Client: The target is chemotaxis protein CheE from Phenylobacterium.

Target sequence: MTKANVFKYENRLAKSLVTKGGMTASEAIRTATAAVEQVRQPTLNEIDATLREIYELGERLRAGADPEALRAMYAAGNRVVAMAGVFGLAELGQAAYSLCELISRLQTSERHNWRMIEVHLDGLRLLRAPDEHSPEHRQAVLAGLRQVATSIG

Starting nanobody: EVQLVESGGGVVQPGGSLRLSCAASGFTSSLIIDYWYRQAAGIERELIAAINVFGITNYVDSVKGRFTISRDNSENTMYLQMNSLRAEDTGLYYCARFLLTRDSSGRVKAYISWGQGTLVTVSS

Folding the sequences together gives this model.
Amino acid sequence: MTKANVFKYENRLAKSLVTKGGMTASEAIRTATAAVEQVRQPTLNEIDATLREIYELGERLRAGADPEALRAMYAAGNRVVAMAGVFGLAELGQAAYSLCELISRLQTSERHNWRMIEVHLDGLRLLRAPDEHSPEHRQAVLAGLRQVATSIG
Amino acid sequence: EVQLVESGGGVVQPGGSLRLSCAASGFTSSLIIDYWYRQAAGIERELIAAINVFGITNYVDSVKGRFTISRDNSENTMYLQMNSLRAEDTGLYYCARFLLTRDSSGRVKAYISWGQGTLVTVSS
């Protein structure tokens, strides 16, 4: 599922670039790739701003149940999913997806569980700087997050 | 620094049971995952069971229903209860602990520590 988001994003951009001019599929892909690279740093800045928003909402949720903060965190998490999959941060996107799934299940059950939220936020912090950790450590974090998120009925 | 010591390995007949223990240094973190791996002769080390700080477990199919991973209330000792043992369960069993720590700047780091292993032999 996470790789489908990256694939969809690239496909939409490539389709947009092929609408006129008769480009080959190879030319359209190269043009789409160059366009994505032009937005790299603004996208990374926006990811970091969105993560800061998530961490600030986390402080509200640490203090107690807060449905407004939970809804805002869900929205912010989805923005990270949308932005993260293209620039070597696919695992960050997967952690954000897991956070959103957790939030959805917490909202449906009308429960508050700060520790489950907290572990996801720590996962986001870790996966934002993936080069500092081995692939095995990053996958262990993701598996752990997924396990937690899917345990809520 | 986390240190892990396994115990409880030995020789059992097929169909028998063993309980492995792994004593771990205690540290508080937001995510602790404890693992059991096994390694049979001539093959790569295999993850067989995991348990996280919330008690959520996962198993490979070959041990589901026969093995149970657990941890004590202090989270200082984890266990692997192995029932209905088979010859293919023979191997060296390792525990491992994965944890996250947060430094003074708020950066999160990940660590994994391994035990030295305990031998389980299921003689047919």
């Amino acid at each position: 599922m996470t790789k489908a988001n990256v694939f969809k994003y690239e496909n939409r951009l490539a389709k947009s670039l092929v609408t006129k001019g008769g480009m080959t599929a190879s030319e359209a892909i190269r043009t789409a790739t160059a366009a994505v690279e032009q937005v790299r740093q603004p996208t990374l800045n926006e990811i970091d701003a969105t993560l800061r928003e998530i961490y600030e909402l986390g402080e509200r949720l640490r203090a107690g149940a807060d449905p407004e903060a939970l809804r805002a965190m869900y929205a912010a998490g989805n923005r990270v999913v949308a932005m993260a999959g293209v620039f070597g941060l696919a695992e960050l996107g997967q952690a954000a997806y897991s956070l959103c799934e957790l939030i959805s299940r917490l909202q449906t059950s009308e429960r508050h569980n700060w520790r489950m939220i907290e572990v996801h936020l720590d996962g986001l912090r870790l996966l934002r700087a993936p080069d500092e950790h081995s692939p095995e450590h990053r996958q262990a974090v993701l598996a752990g997050l997924r396990q937690v998120a899917t345990s809520i009925g | 620094e986390v240190q892990l010591v396994e115990s409880g390995g030995g020789v059992v007949q097929p169909g028998g049971s063993l309980r492995l223990s792994c004593a771990a240094s205690g540290f508080t973190s937001s995510l602790i995952i404890d693992y059991w791996y096994r390694q049979a002769a001539g093959i790569e080390r295999e993850l067989i069971a995991a348990i996280n700080v919330f008690g959520i477990t996962n198993y490979v199919d070959s041990v589901k229903g026969r093995f149970t991973i657990s941890r004590d209330n202090s989270e200082n000792t984890m266990y692997l209860q192995m029932n209905s043992l088979r010859a293919e369960d023979t191997g060296l069993y390792y525990c491992a602990r994965f944890l996250l720590t947060r430094d003074s700047s708020g950066r999160v780091k990940a660590y994994i520590s391994w035990g030295q292993g305990t031998l389980v032999t299921v003689s047919s």

Consultant: Every structure and binding effect discussed here is computed rather than measured.

Client: Numbering each chain sequentially, what does the binder mutation V53S do to binding?

Consultant: It greatly enhances predicted binding. V53, in CDR2, has no stable contact with the target, and serine only grazes target R115. A small polar residue may suit this spot beside a charged side chain better than a hydrophobic one, though so light a contact hardly explains the size of the gain. This mutant becomes the running best.

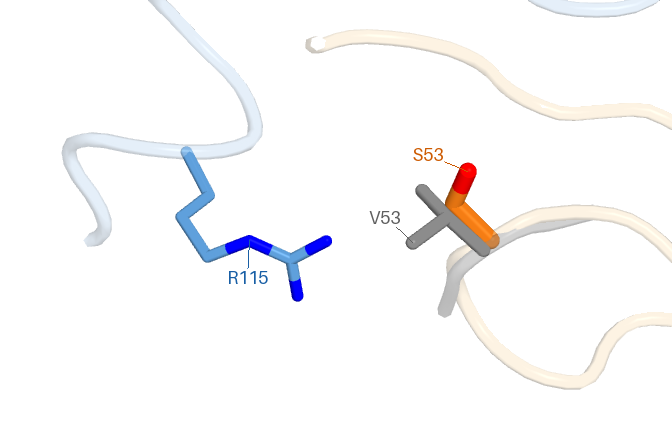
V53S beside target R115, with the old side chain in gray, the new one in orange and the target in blue. Here and below, any dashes link polar atoms that lie close in one sampled model; only those that persist from model to model count as bonds in the text.

Client: True or false: N52A/Y111S and the running best bind about equally.

Consultant: False; the mutant is predicted to bind far worse. N52 in CDR2 hydrogen-bonds to target Q147, while Y111 in CDR3 only brushes target H137. The mutant has no reliable modelled placement, so its contacts are unknown. Alanine cannot make that side-chain hydrogen bond, a plausible cost, but the two mutations are not separated here.

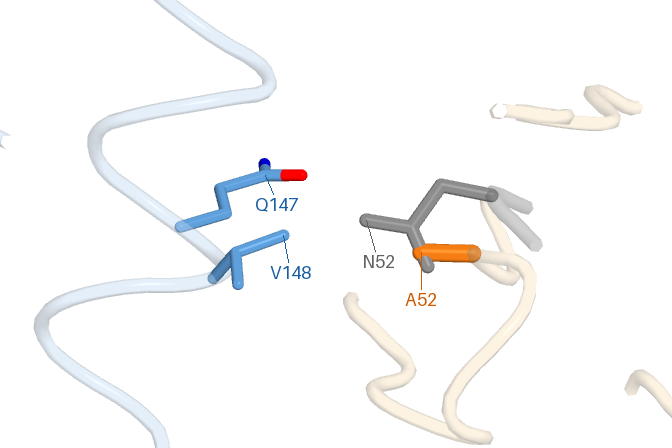
N52A, with target Q147 and V148.

Client: Is S30R/N58L a stronger or weaker binder than the running best?

Consultant: Much weaker, by prediction. S30 in CDR1 sits against target E118 and V119 and hydrogen-bonds to D122, whereas N58 in CDR2 just reaches target Q147. The mutant cannot be placed with confidence. Arginine might seem suited to the acidic neighbours, but its length could spoil a close fit made by serine. N58L may also contribute.

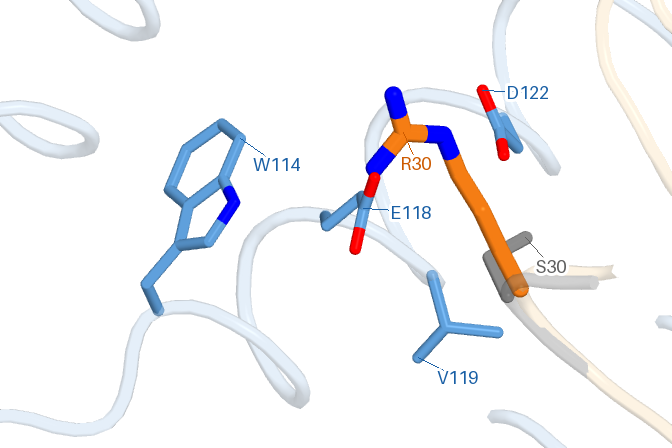
S30R laid onto the running best's pose, with target W114, E118, V119 and D122.

Client: Does S30K/N52Q make this a better or a worse binder?

Consultant: A far worse one in the prediction. It replaces two short hydrogen-bonding residues, the partners of target D122 and Q147, and no dependable bound structure emerges. Both replacements are polar but longer, so they may overshoot their partners.

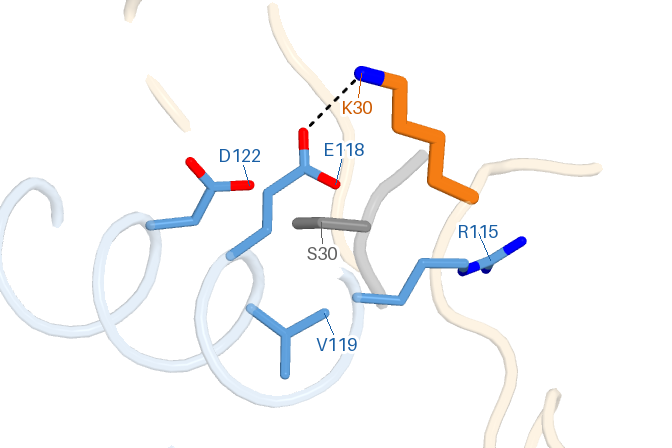
S30K, with target R115, E118, V119 and D122.

Client: Does R107K/I112T undermine what the running best already does well?

Consultant: No, it builds on it, with better predicted binding. Both positions are in CDR3. Lysine keeps the salt bridge that arginine makes with target E132. Where isoleucine simply rests against target H137, threonine offers a hydroxyl and forms a hydrogen bond. Binder L100 also gains contact with target D122 and V141. The new bond is an appealing explanation, but neither mutation is tested alone. Both carry forward.

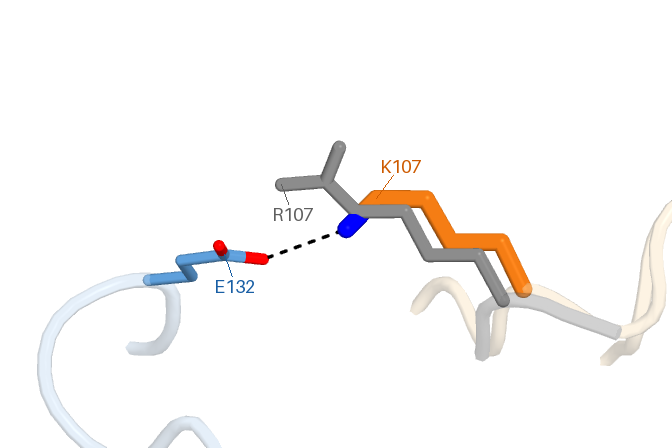
R107K, with target E132.

Client: Summarise the binding consequence of F54I/A110I.

Consultant: Sharply reduced binding is predicted. F54 in CDR2 lies across target R115, M116, V119 and V148, and A110 in CDR3 nestles against target H137. The mutant's placement is too uncertain to read. Isoleucine could be too small to replace the aromatic ring, too bulky to replace alanine, or both.

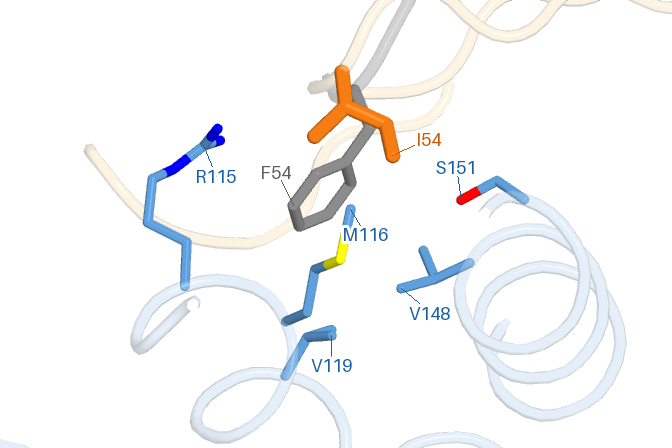
F54I laid onto the running best's pose, with target R115, M116, V119, V148 and S151.

Client: Suppose I claim that S30A/F54V binds about as well as the running best. True or false?

Consultant: False; its computed binding is far worse. A30 touches target R115 and V119 but lacks the hydroxyl that bonds to D122. V54 meets target Q147 instead of the largely hydrophobic patch under phenylalanine. Binder L31 gains contact with target L145, while binder I56 loses Q147. Both the missing bond and the missing ring could matter.

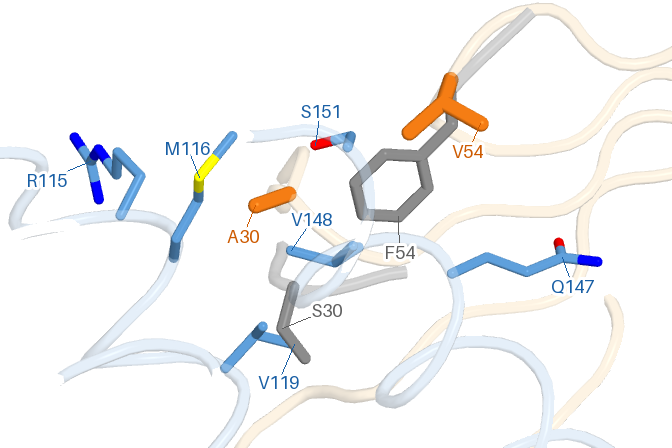
S30A/F54V with the old binder laid onto the new pose, showing target R115, M116, V119, Q147, V148 and S151.

Client: Is S53Q/L100H stronger or weaker than the running best?

Consultant: It is expected to be much weaker. Binder position 53 trades a glancing contact with target R115 for one with V119. In CDR3, L100 lies against target D122 and V141; histidine keeps D122 but meets L126 in place of V141. Binder I56 gains target S151, and binder V108 gains a backbone hydrogen bond to target H133. These contacts do not readily explain so large a loss.

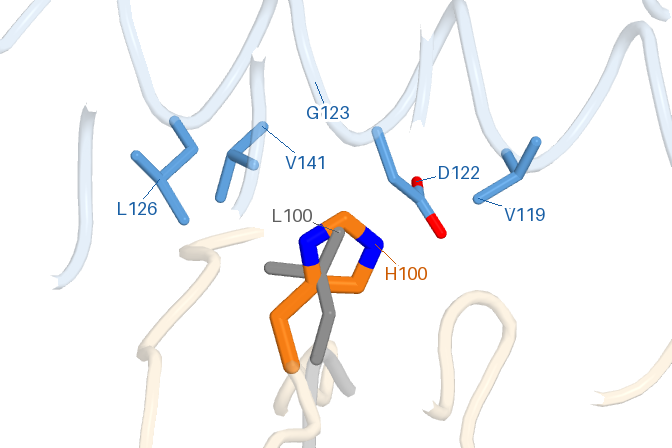
L100H, with target V119, D122, G123, L126 and V141.

Client: How do you assess S30R/Y111H, as a better binder or a worse one?

Consultant: A worse binder, as modelled. R30 forms a salt bridge with target E118, but gives up serine's hydrogen bond to D122 and its contact with V119. Binder L100 also loses target D122 and V141, while H111 skims target H137 just as tyrosine does. The new charge pair apparently fails to make up for what is lost.

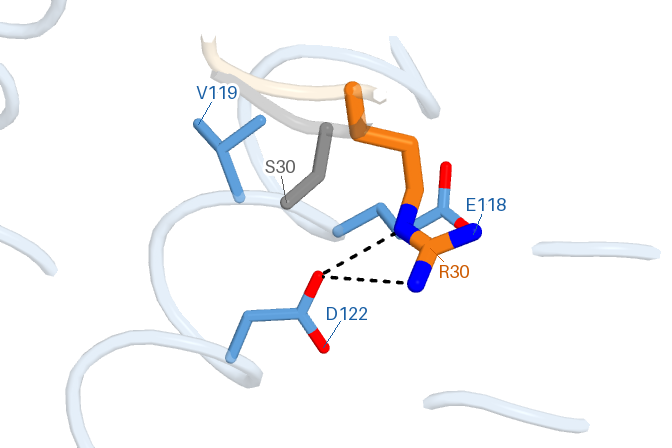
S30R, with target E118, V119 and D122.

Client: Does S30W/A110Q undercut the running best?

Consultant: Yes, predicted binding falls steeply. Two small binder residues become much larger: S30, against target E118, V119 and D122, and A110, against target H137. Crowding at either site is a reasonable guess, but there is no trustworthy pose in which to check it.

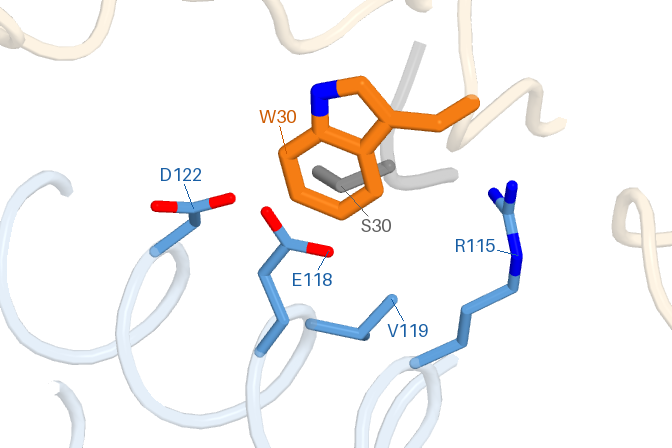
S30W, with target R115, E118, V119 and D122.

Client: What is the consequence of N58S/D103S for binding?

Consultant: Predicted binding is essentially unaltered. Serine at binder position 58 grazes target Q147, as asparagine does, and position 103 in CDR3 makes no lasting target contact with either side chain. Both seem peripheral enough to accept serine. The running best stays as it is.

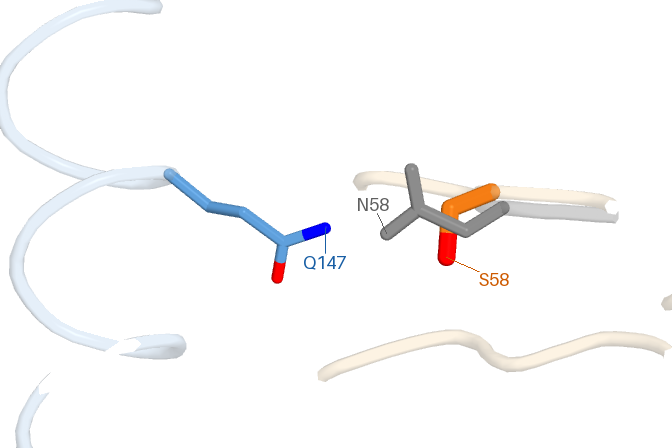
N58S, with target Q147.

Client: True or false: S30P binds about as well as the running best.

Consultant: False; it is predicted to bind worse. Proline still touches target E118 but loses V119 and the hydrogen bond to D122, although binder I56 picks up target S151. This mutation stands alone, so the loss traces to position 30. It suggests that compactness is not enough and that serine's hydroxyl matters, though proline may also constrain the loop.

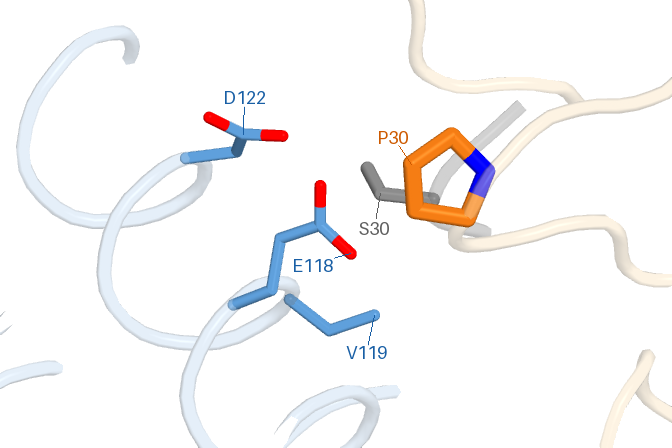
S30P, with target E118, V119 and D122.

Client: Is L31Q/I33Y a stronger or weaker binder?

Consultant: Far weaker than the running best, by computation. In CDR1, Q31 keeps leucine's contact with target V119 but sets a polar amide by a hydrophobic side chain. I33 rests on target A140, whereas tyrosine only brushes V119 and G144. Binder S30 loses its packing against target E118 and V119, and binder L100 loses V141, so the pair seems to disturb the surrounding fit.

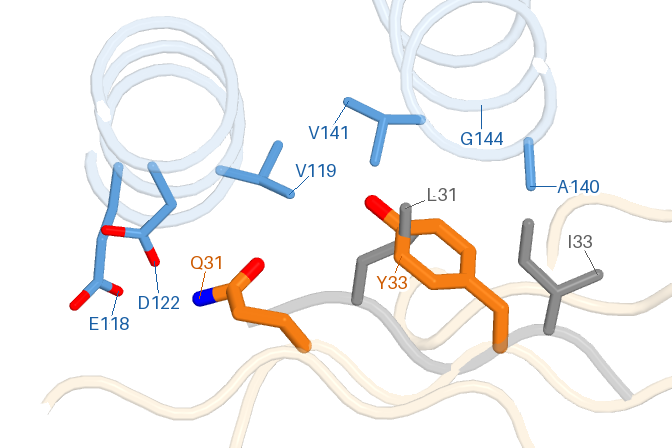
L31Q/I33Y, with target E118, V119, D122, A140, V141 and G144.

Client: Would N58Y/F98Q give a better or a worse binder?

Consultant: A much worse one is predicted. F98 in CDR3 covers target H137, A140 and V141, while N58 hardly reaches target Q147. No convincing bound arrangement emerges for the mutant. Glutamine is probably a poor substitute for a ring on that mostly nonpolar surface, but the bulky tyrosine at 58 could share the blame.

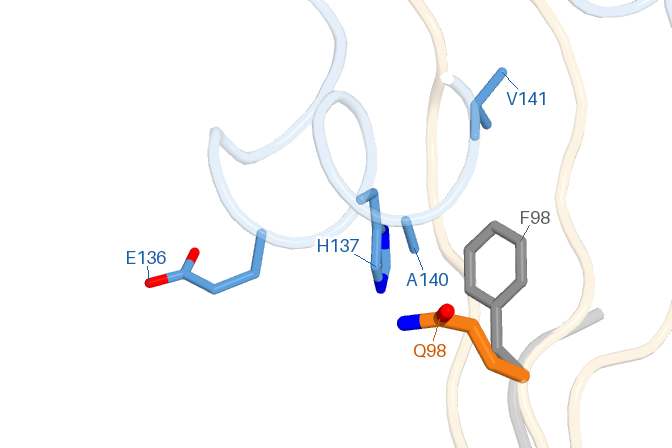
F98Q laid onto the running best's pose, with target E136, H137, A140 and V141.

Client: Does G55D/R102K undermine the running best's strengths?

Consultant: No, it adds to them, and predicted binding improves. Position 55 in CDR2 has no persistent target contact before or after. In CDR3, R102 forms a salt bridge with target D122 but also presses against the positively charged target R125. Lysine keeps the bridge and lies against D122 instead, though R125 remains close. Binder L100 loses target D122 and V141. Lysine may fit this mixed-charge site better, or aspartate may act indirectly; the contacts do not settle it. Both mutations join the running best.

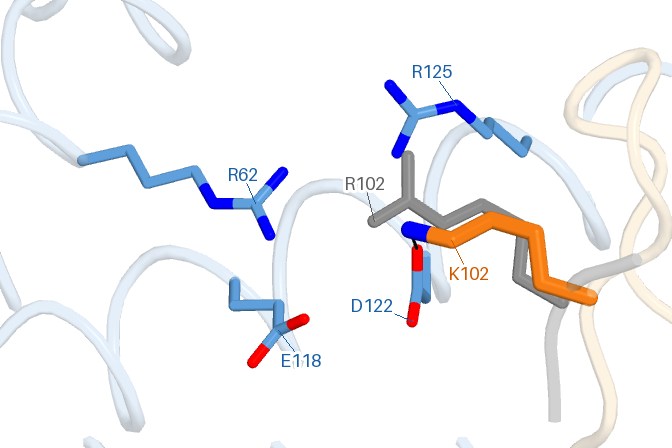
R102K, with target R62, E118, D122 and R125.

Client: Sum up the effect of K107H/Y111S on binding.

Consultant: Computed binding is about unchanged. H107 replaces the salt bridge to target E132 with a hydrogen bond, and S111 keeps a faint contact with target H137. Binder I33 gains contact with target A140, while binder A110 loses its backbone hydrogen bond to H137. Neither mutation is kept. Tolerance of Y111S here hints that N52A drives the loss in N52A/Y111S, although the backgrounds differ.

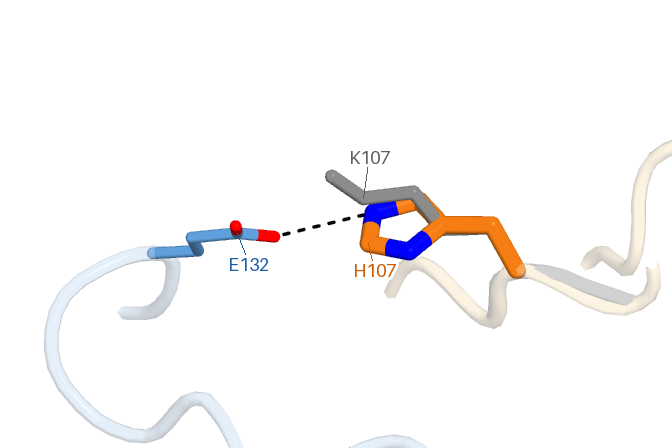
K107H, with target E132.

Client: Which design ranks highest overall?

Consultant: The one carrying V53S/G55D/R102K/R107K/I112T. It is predicted to bind far better than the start, and its interface is modelled with confidence.

Its sequence: EVQLVESGGGVVQPGGSLRLSCAASGFTSSLIIDYWYRQAAGIERELIAAINSFDITNYVDSVKGRFTISRDNSENTMYLQMNSLRAEDTGLYYCARFLLTKDSSGKVKAYTSWGQGTLVTVSS

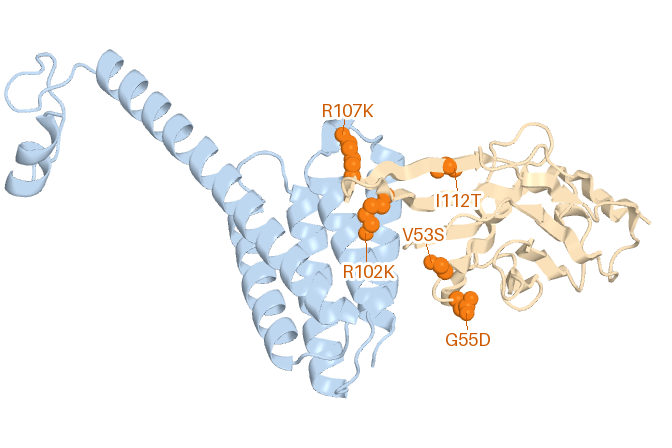
The whole final complex, with the target in pale blue, the binder in pale orange and side chains that differ from the start as orange spheres.

Client: What does this target want from a binder?

Consultant: The predictions favor hydrophobic cover for its helices: binder F54 over target R115, M116, V119 and V148, and binder F98 over target H137, A140 and V141. Binder L31, I56 and V108 add further packing. Around these, they favor short polar side chains, with binder S30, N52 and T112 hydrogen-bonding to target D122, Q147 and H137 respectively. Serine is preferred to valine at binder position 53, which makes a backbone hydrogen bond to target R115 in the final design. Binder K102 and K107 pair with target D122 and E132, and the small binder A110 fits against target H137.

They disfavor replacing binder S30, removing either aromatic ring, changing N52 or enlarging A110, as well as the pairs L31Q/I33Y and S53Q/L100H. Most of that evidence comes from paired mutations, so the preferences for serine at 30 and 53 are the most directly supported. Binder positions 58, 103 and 111 appear more forgiving, at least toward serine.